# Reading a nanobody interface: substitutions against O13800

The target, UniProt O13800: MNQVTQFSGNSANLMLYWILKSYYSRFDRIMWIDTLGTFNPAALPLPCLEKTMLVRSFDAQGLKDAVDELESNLKSSEDQAYALCIDSFSNPIGLLMAQGNISFAHAFMMTLGRKCRILTRKFRLAVYLSTSLVYIKQLHLSKPALGNSWPFCLDHSYILEDQQHNKCLVHCNQSRKDLLGCSQLFLLLKGSFTHEYLTIDFYNGTPVSVSSKLHVSPSLYHSSTLNSPS

The starting nanobody (VHH): DVQLVESGGGLVQPGGSLRLSCAASGRTFSSYAVGWFRQAPGKEREFIGAISGSGGSTYYAVSEKGRFTISRDNSKNTLYLQMNSLRPEDTAVYYCAADRGEFYTAYSEYDYWGQGTLVTVSS

The predicted pose of the binder on its target:
Amino acid sequence: MNQVTQFSGNSANLMLYWILKSYYSRFDRIMWIDTLGTFNPAALPLPCLEKTMLVRSFDAQGLKDAVDELESNLKSSEDQAYALCIDSFSNPIGLLMAQGNISFAHAFMMTLGRKCRILTRKFRLAVYLSTSLVYIKQLHLSKPALGNSWPFCLDHSYILEDQQHNKCLVHCNQSRKDLLGCSQLFLLLKGSFTHEYLTIDFYNGTPVSVSSKLHVSPSLYHSSTLNSPS
Amino acid sequence: DVQLVESGGGLVQPGGSLRLSCAASGRTFSSYAVGWFRQAPGKEREFIGAISGSGGSTYYAVSEKGRFTISRDNSKNTLYLQMNSLRPEDTAVYYCAADRGEFYTAYSEYDYWGQGTLVTVSS
Repeated sequence: MNQVTQFSGNSANLMLYWILKSYYSRFDRIMWIDTLGTFNPAALPLPCLEKTMLVRSFDAQGLKDAVDELESNLKSSEDQAYALCIDSFSNPIGLLMAQGNISFAHAFMMTLGRKCRILTRKFRLAVYLSTSLVYIKQLHLSKPALGNSWPFCLDHSYILEDQQHNKCLVHCNQSRKDLLGCSQLFLLLKGSFTHEYLTIDFYNGTPVSVSSKLHVSPSLYHSSTLNSPS
Repeated sequence: DVQLVESGGGLVQPGGSLRLSCAASGRTFSSYAVGWFRQAPGKEREFIGAISGSGGSTYYAVSEKGRFTISRDNSKNTLYLQMNSLRPEDTAVYYCAADRGEFYTAYSEYDYWGQGTLVTVSS
């Protein structure tokens, strides 16, 4: 709550669904900004959907309009807890950058990001975003998109690394808490994450416990068991 | 002041499609956020979706699961609701509503309303 949290990687949107599935009872209202046209209502429980407003915004102006509308709603209902999910934040910004005025696109992005962070401080609002990864060949690593200034708009950043056998490793990339080097293993079952051991409270952005040890999952489903229906 | 008139309602078969129109009269339609609501018999008025004054964003109640599309034509001062895959439970009076510059999911926040158009979905 009261924080901007980013998830980056191919499974980042699945983490947004997991966040809502886990915490929807703590929110009065939810806004989902779908910038890719890929929102899947089957991924959420019906009680969660009933408090969710879907916004479809395929360009940077649409994304800004949606955040401005959220601000208006927050001012009208200051006692309500809100969640904002943006899947994906990087796509409409990337499209704006591709139009050729990089300085304008960067300023637009930073203004919007600062607004989101200010809103989380003024109101009962949690913001969860998805972004893409970019591969840096010279360093042999992937990092979140949107450049070096973007992290100043974030309280937490997590990188999702897809693993074999329906697993996803979540790395803490940036935190306002002392969580650097903390990792959690998630199981991907039927297009949804499950997790037996939670060491990070994504609602409050605080650790439940912090561990540098490799996480061992005791209740994995093997895909070979699921792939033999007949 | 803005005046709103819905049209395009009628009887349609289950699985059919229907396009509703909301004609606006008065100044500066493009400065208004405009929304669609419906009221089924014995139920409260329910938010369907809305569109920003610029048309840059559309907002939907997720309950229709992507079956509805909202658009506007500011040159004709008209708002549209395209409804596909209609079901008997979509039977309701459909209203358009407008608010200056902002919109909300709560019907009590809208100052301007049309009189409604009836949509009946039955075999």

The target site includes a strand from T52 to S57, loop residues F39, F58 and D59, and helical residues including P41, L49, G62, D65, D68, E69, S72 and N73. Numbering runs sequentially along each chain, without an antibody scheme.

Every structure and every verdict on binding here is computed, not measured. The starting nanobody has no reliable pose on the target. Each round modifies the incumbent, the best design so far.

## Round 1: A106→F

What happens when A106→F puts an aromatic ring into the binder's CDR3?

Prediction: The substitution is neutral, and the design ranks as poorly as before. Neither version settles into a dependable pose, so there are no contacts to interpret. The starting design stays.

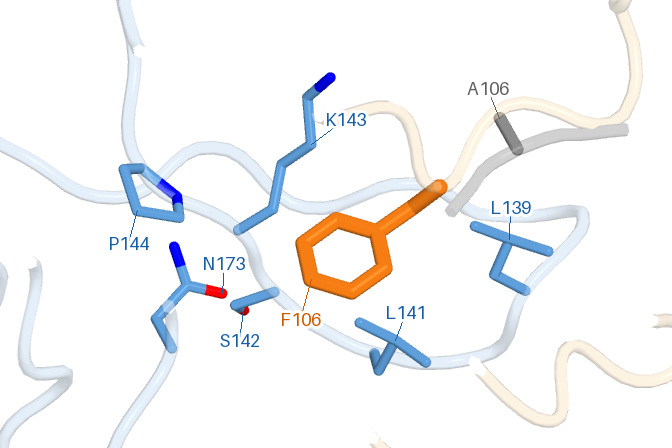
A106→F near target L139, K143 and P144, with the old binder laid onto the new pose, the old side chain gray, the new one orange and target residues blue. Only one of the repeated predictions is pictured each time, with dashes for its possible hydrogen bonds; a bond that most other predictions lack is treated as absent in the text.

## Round 2: T105→V

Does T105→V, exchanging a hydroxyl for a methyl in CDR3, make a difference?

Prediction: The variant ranks equally poorly and is set aside. Its placement remains uncertain, so we learn little about what this position prefers.

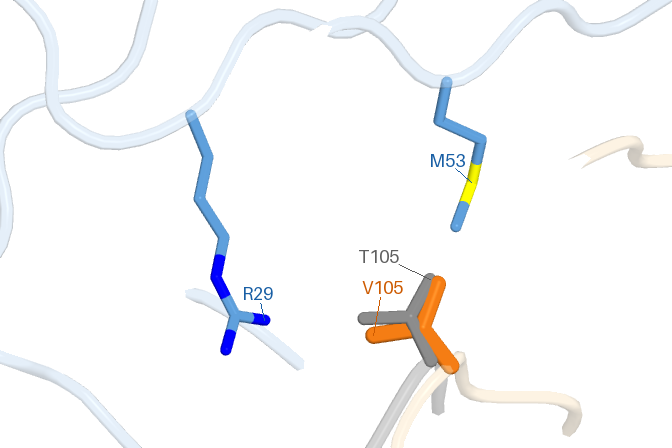
T105→V with target R29 and M53.

## Round 3: Y104→L

How does the binder fare when Y104→L trades a CDR3 ring for a branched aliphatic side chain?

Prediction: It ranks far better and becomes the incumbent. A defined pose appears, in which the backbone of L104 hydrogen-bonds to target E69.

Tyrosine has the same backbone, so that bond alone cannot explain the gain. The smaller leucine may let the loop settle against the target helix.

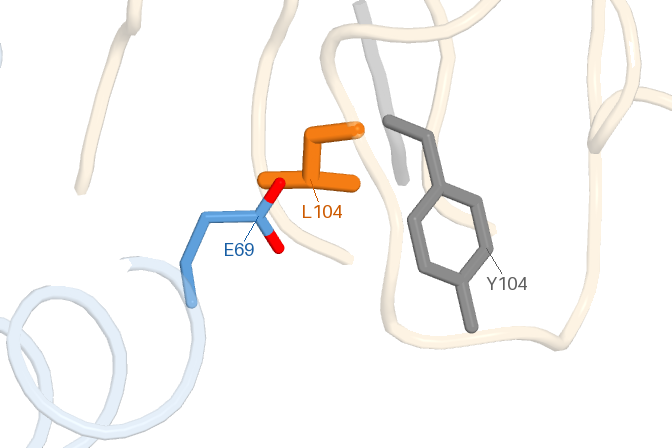
Y104→L with target E69, the old binder laid onto the new pose.

## Round 4: E102→Y + F103→R + L104→F + T105→Y

What follows from rewriting four consecutive CDR3 residues with E102→Y + F103→R + L104→F + T105→Y?

Prediction: The result is a far poorer predicted binder, and the incumbent stays. Beforehand, E102 grazes target E69, F103 rests on target S72, L104 bonds to target E69 and T105 lies against target M53. Afterwards, no pose is trustworthy. Three new rings may crowd the loop, but no single substitution can be blamed.

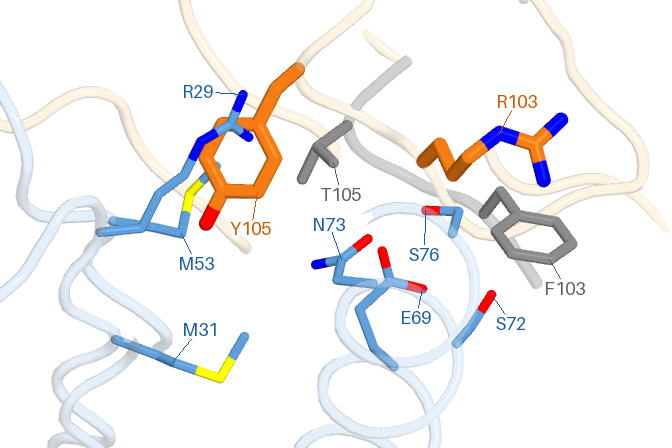
T105→Y and F103→R with target residues including M53, E69, S72 and N73.

## Round 5: S57→T

How much does one added methyl group, from S57→T in CDR2, matter?

Prediction: It is strongly deleterious, and serine is retained. Binder S57 hydrogen-bonds to the target's own S57, whereas the threonine variant has no reliable placement. Since threonine keeps the hydroxyl, its branching probably suits the available space or backbone shape less well.

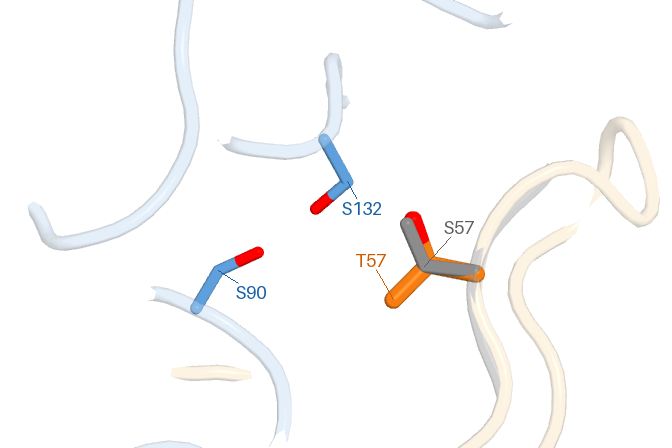
S57→T with target S90 and S132, the old binder overlaid on the new pose.

## Round 6: D99→K + A106→F

What do a charge reversal and an added ring in CDR3, D99→K + A106→F, do together?

Prediction: The pair ranks far worse and is dropped. Neither original residue touches the target consistently, so direct contacts do not explain why the pose becomes uncertain. An effect on the loop's own shape is possible.

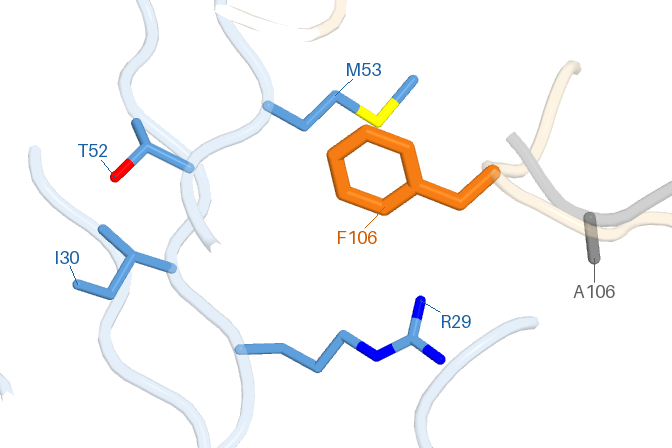
A106→F with target R29, I30, T52 and M53, the old binder overlaid on the new pose.

## Round 7: Y59→I + L104→N

Where does Y59→I + L104→N, removing a CDR2 ring and making CDR3 more polar, leave the design?

Prediction: It is far inferior by the score, so the incumbent holds. Y59 had packed against target V55 and E69, and the L104 backbone had bonded to that same glutamate. The variant lacks a convincing pose. Disturbing two supports around target E69 may be responsible, though either change alone might suffice.

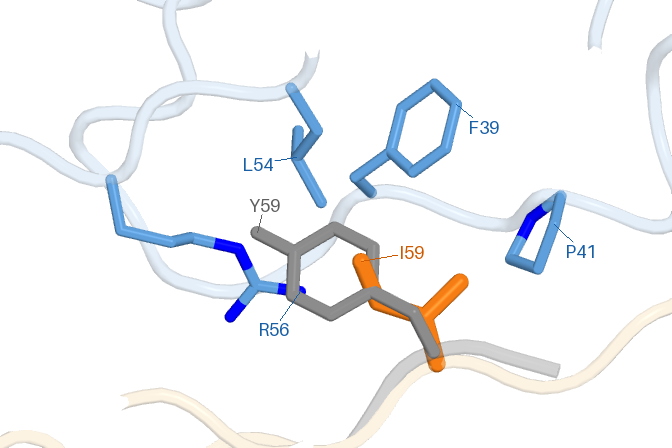
Y59→I with target F39, P41, L54 and R56, the old binder laid onto the new pose.

## Round 8: G56→N + T58→E + K65→Y

What comes of G56→N + T58→E + K65→Y, two changes in CDR2 and one in the framework?

Prediction: The combination is strongly beneficial, and all three are carried forward.

G56 only brushed target R56 and S57, while N56 makes a backbone-to-backbone hydrogen bond with target F58 and packs against target D59. E58 keeps threonine's backbone bond to target R56, adds a salt bridge to that arginine and leans on target F58. At position 65, lysine's contact with target L49 gives way to tyrosine packing against target F39, L54 and R56.

Elsewhere, binder S57 gains a hydrogen bond to the target G62 backbone, and the T105 backbone gains one to target E69, although Y60 stops packing against target L54. Longer backbone pairing, complementary charge and a ring on a largely hydrophobic patch could all contribute, but this round cannot separate them.

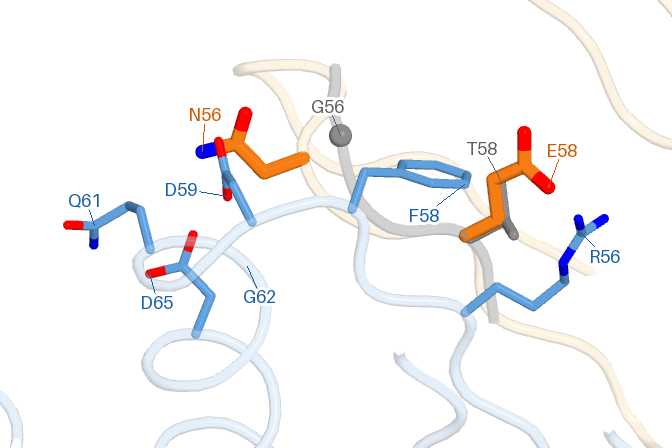
T58→E and G56→N with target residues including R56, F58 and D59.

## Round 9: Y59→M + T105→L

How does the interface respond when Y59→M + T105→L replaces two hydroxyl-bearing side chains with nonpolar ones?

Prediction: The design ranks worse and is not kept. M59 preserves tyrosine's packing against target V55 and E69 and also reaches target M53. L105 retains the backbone bond to target E69, but loses threonine's side-chain bond to it and the packing against target M53 and E69.

Neighbors shift too. F103 moves from target S72 to target D65 and A66, the backbone bond to target E69 passes from L104 to A106, and binder S57 releases target G62. Either substitution could underlie the decline.

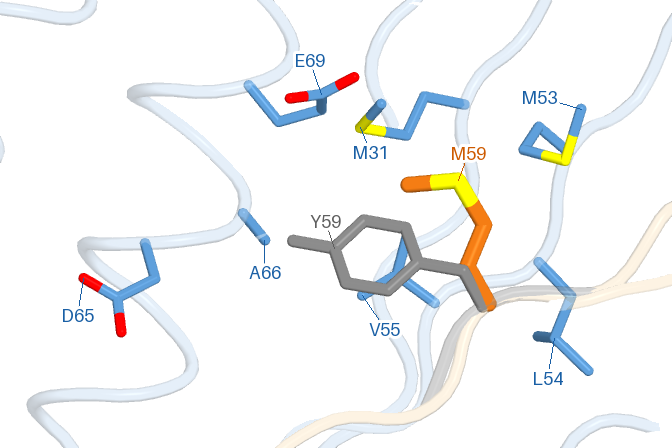
Y59→M with target residues including M53, V55 and E69.

## Round 10: F103→K

What if F103→K puts a positive charge in place of a CDR3 ring?

Prediction: The variant is slightly superior by the score and takes over as incumbent. Lysine packs against target S72 just as phenylalanine did. Its charge may suit the nearby acidic target residues D68 and E69, although no salt bridge appears.

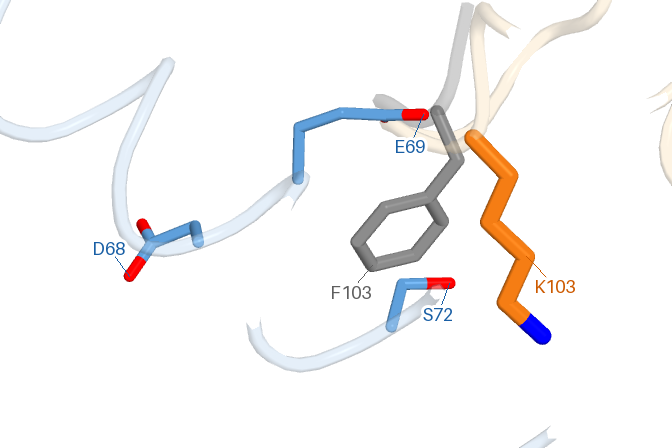
F103→K with target D68, E69 and S72.

## Round 11: Y65→W + E102→T + K103→R

What is the net effect of Y65→W + E102→T + K103→R, which enlarges a framework ring and removes a CDR3 negative charge?

Prediction: It is about neutral, leaving the incumbent in place. W65 leaves target L54 and R56 for target P41, A42 and L49, hydrogen-bonding to the proline's backbone. T102 removes a like charge near target D68 and only skims target E69. R103 adds a hydrogen bond to its packing against target S72.

Meanwhile, binder S57 loses both hydrogen bonds and merely packs against target S57, and V62 loses target F39. Gains and losses may cancel.

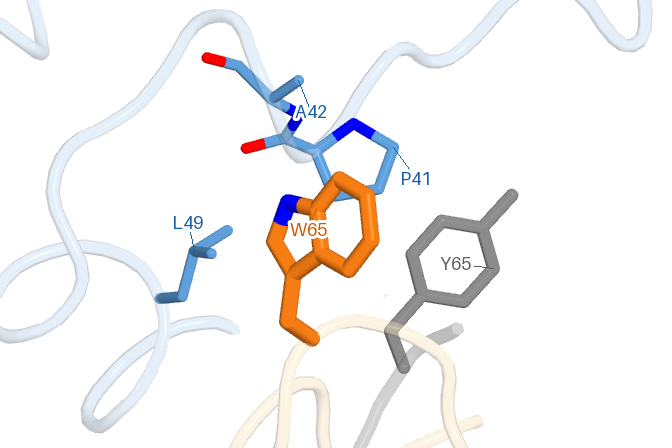
Y65→W with target P41, A42 and L49, the old binder overlaid on the new pose.

## Round 12: Y65→W

What does Y65→W do on its own?

Prediction: It gives a poorer predicted binder, so tyrosine stays. Tryptophan packs against target A42 instead of target L54 and R56. Binder S63 picks up target E50, but V62 loses target F39, L49 and T52, and E102 approaches the like-charged target D65.

The larger ring seems to displace the neighboring framework. The two CDR3 changes in round 11 may have offset this cost.

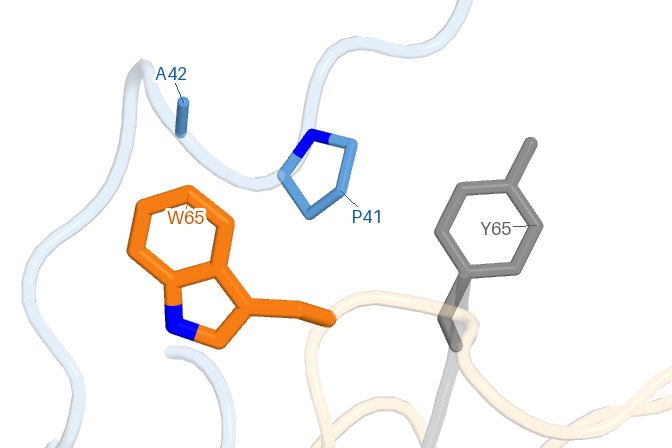
Y65→W with target P41 and A42, the old binder laid onto the new pose.

## Round 13: G55→N + E102→N + K103→R

Do two amides and an arginine, from G55→N + E102→N + K103→R, move the ranking?

Prediction: The design ranks about the same and is not adopted. G55 scarcely met target F58, whereas N55 hydrogen-bonds to target D65, as binder S54 now does. N102 removes the like charge near target D68. R103 keeps target S72 and adds a salt bridge to target E69 and a hydrogen bond to target N73.

However, N56 loses its backbone bond to target F58, E58 stops packing there, and binder S57 loses its bond to target G62. New polar contacts apparently bring no net gain when established ones give way.

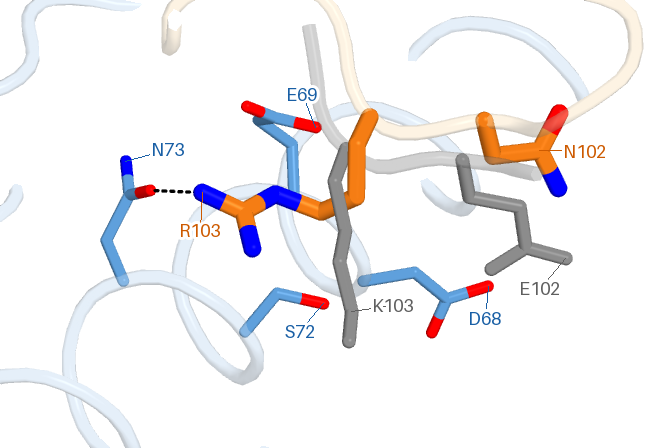
K103→R and E102→N with target D68, E69, S72 and N73.

## Round 14: E58→T + T105→V

What happens when E58→T + T105→V restores one threonine and replaces another?

Prediction: The pair is roughly neutral, and the incumbent remains. T58 gives up the salt bridge to target R56 and the packing against target F58. V105 gives up packing against target M53 and side-chain bonds to target E69 and N73. Both keep their backbone bonds.

Binder Y60 and Y65 gain contacts with target R56, and L104 with target S72, while binder N56, S57 and V62 each lose a hydrogen bond. The salt bridge thus looks dispensable here, perhaps because neighbors compensate.

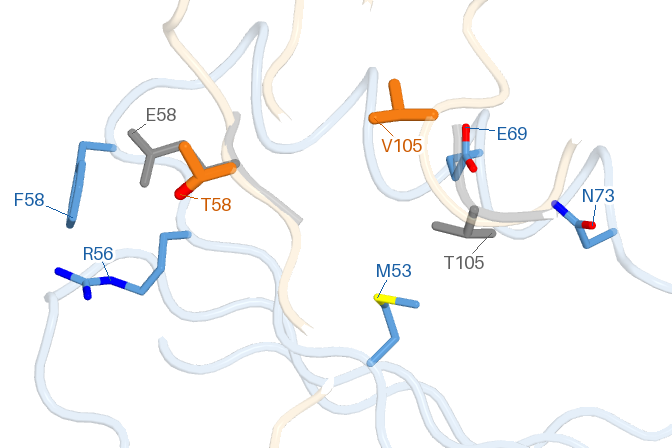
E58→T and T105→V with target M53, R56, F58, E69 and N73.

## Round 15: T105→M

How does a long, flexible side chain fare in CDR3 with T105→M?

Prediction: The variant is about level by the score, so threonine stays. Methionine keeps the backbone bond to target E69 and the contact with target M53, and replaces side-chain hydrogen bonds to target E69 and N73 with packing. N56 gains a bond to target D65. The hydroxyl at position 105 appears optional.

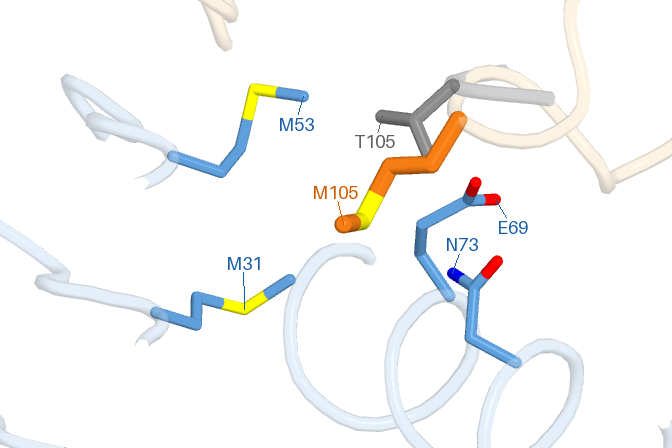
T105→M with target M31, M53, E69 and N73.

## The resulting design and what the target asks for

The best design overall: DVQLVESGGGLVQPGGSLRLSCAASGRTFSSYAVGWFRQAPGKEREFIGAISGSGNSEYYAVSEYGRFTISRDNSKNTLYLQMNSLRPEDTAVYYCAADRGEKLTAYSEYDYWGQGTLVTVSS

It carries G56→N + T58→E + K65→Y + F103→K + Y104→L and ranks far better than the start, with moderate confidence in its predicted interface.

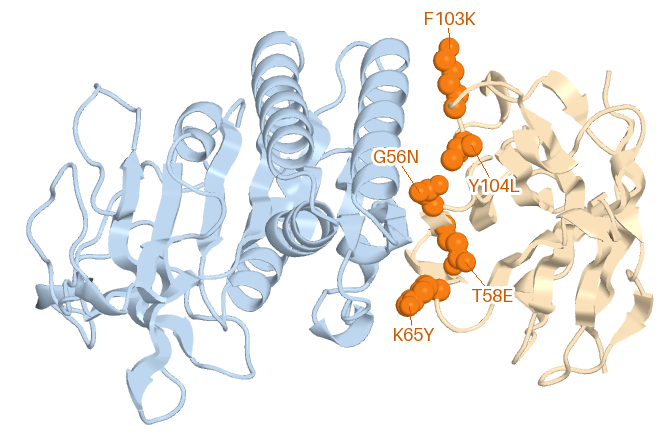
The whole final complex, with the target pale blue, the binder pale orange and side chains that differ from the start as orange spheres.

The predictions favor a binder that pairs its backbone along the target strand and adjoining loop: binder N56, E58, Y60 and V62 meet target F58, R56, L54 and T52, respectively. Around this pairing, they favor a small serine at 57 and tyrosine over tryptophan at 65. Binder F47, Y59 and V62 supply hydrophobic packing against target M53, V55 and F39, respectively. Asparagine at 56, glutamate at 58 and tyrosine at 65 are favored as a group, though the charge at 58 appears optional.

Against the target helix, the predictions favor leucine over tyrosine at 104, backbone bonds from 104 and 105 to target E69, and, slightly, lysine over phenylalanine at 103. Position 105 accepts threonine or methionine.

They argue against branching at 57 and against tryptophan alone at 65. They also disfavor the bulky rewrite of 102–105, D99→K + A106→F, and both combinations that replace Y59, although the individual culprits are unresolved. Extra polar contacts are not expected to help when they cost existing backbone pairing.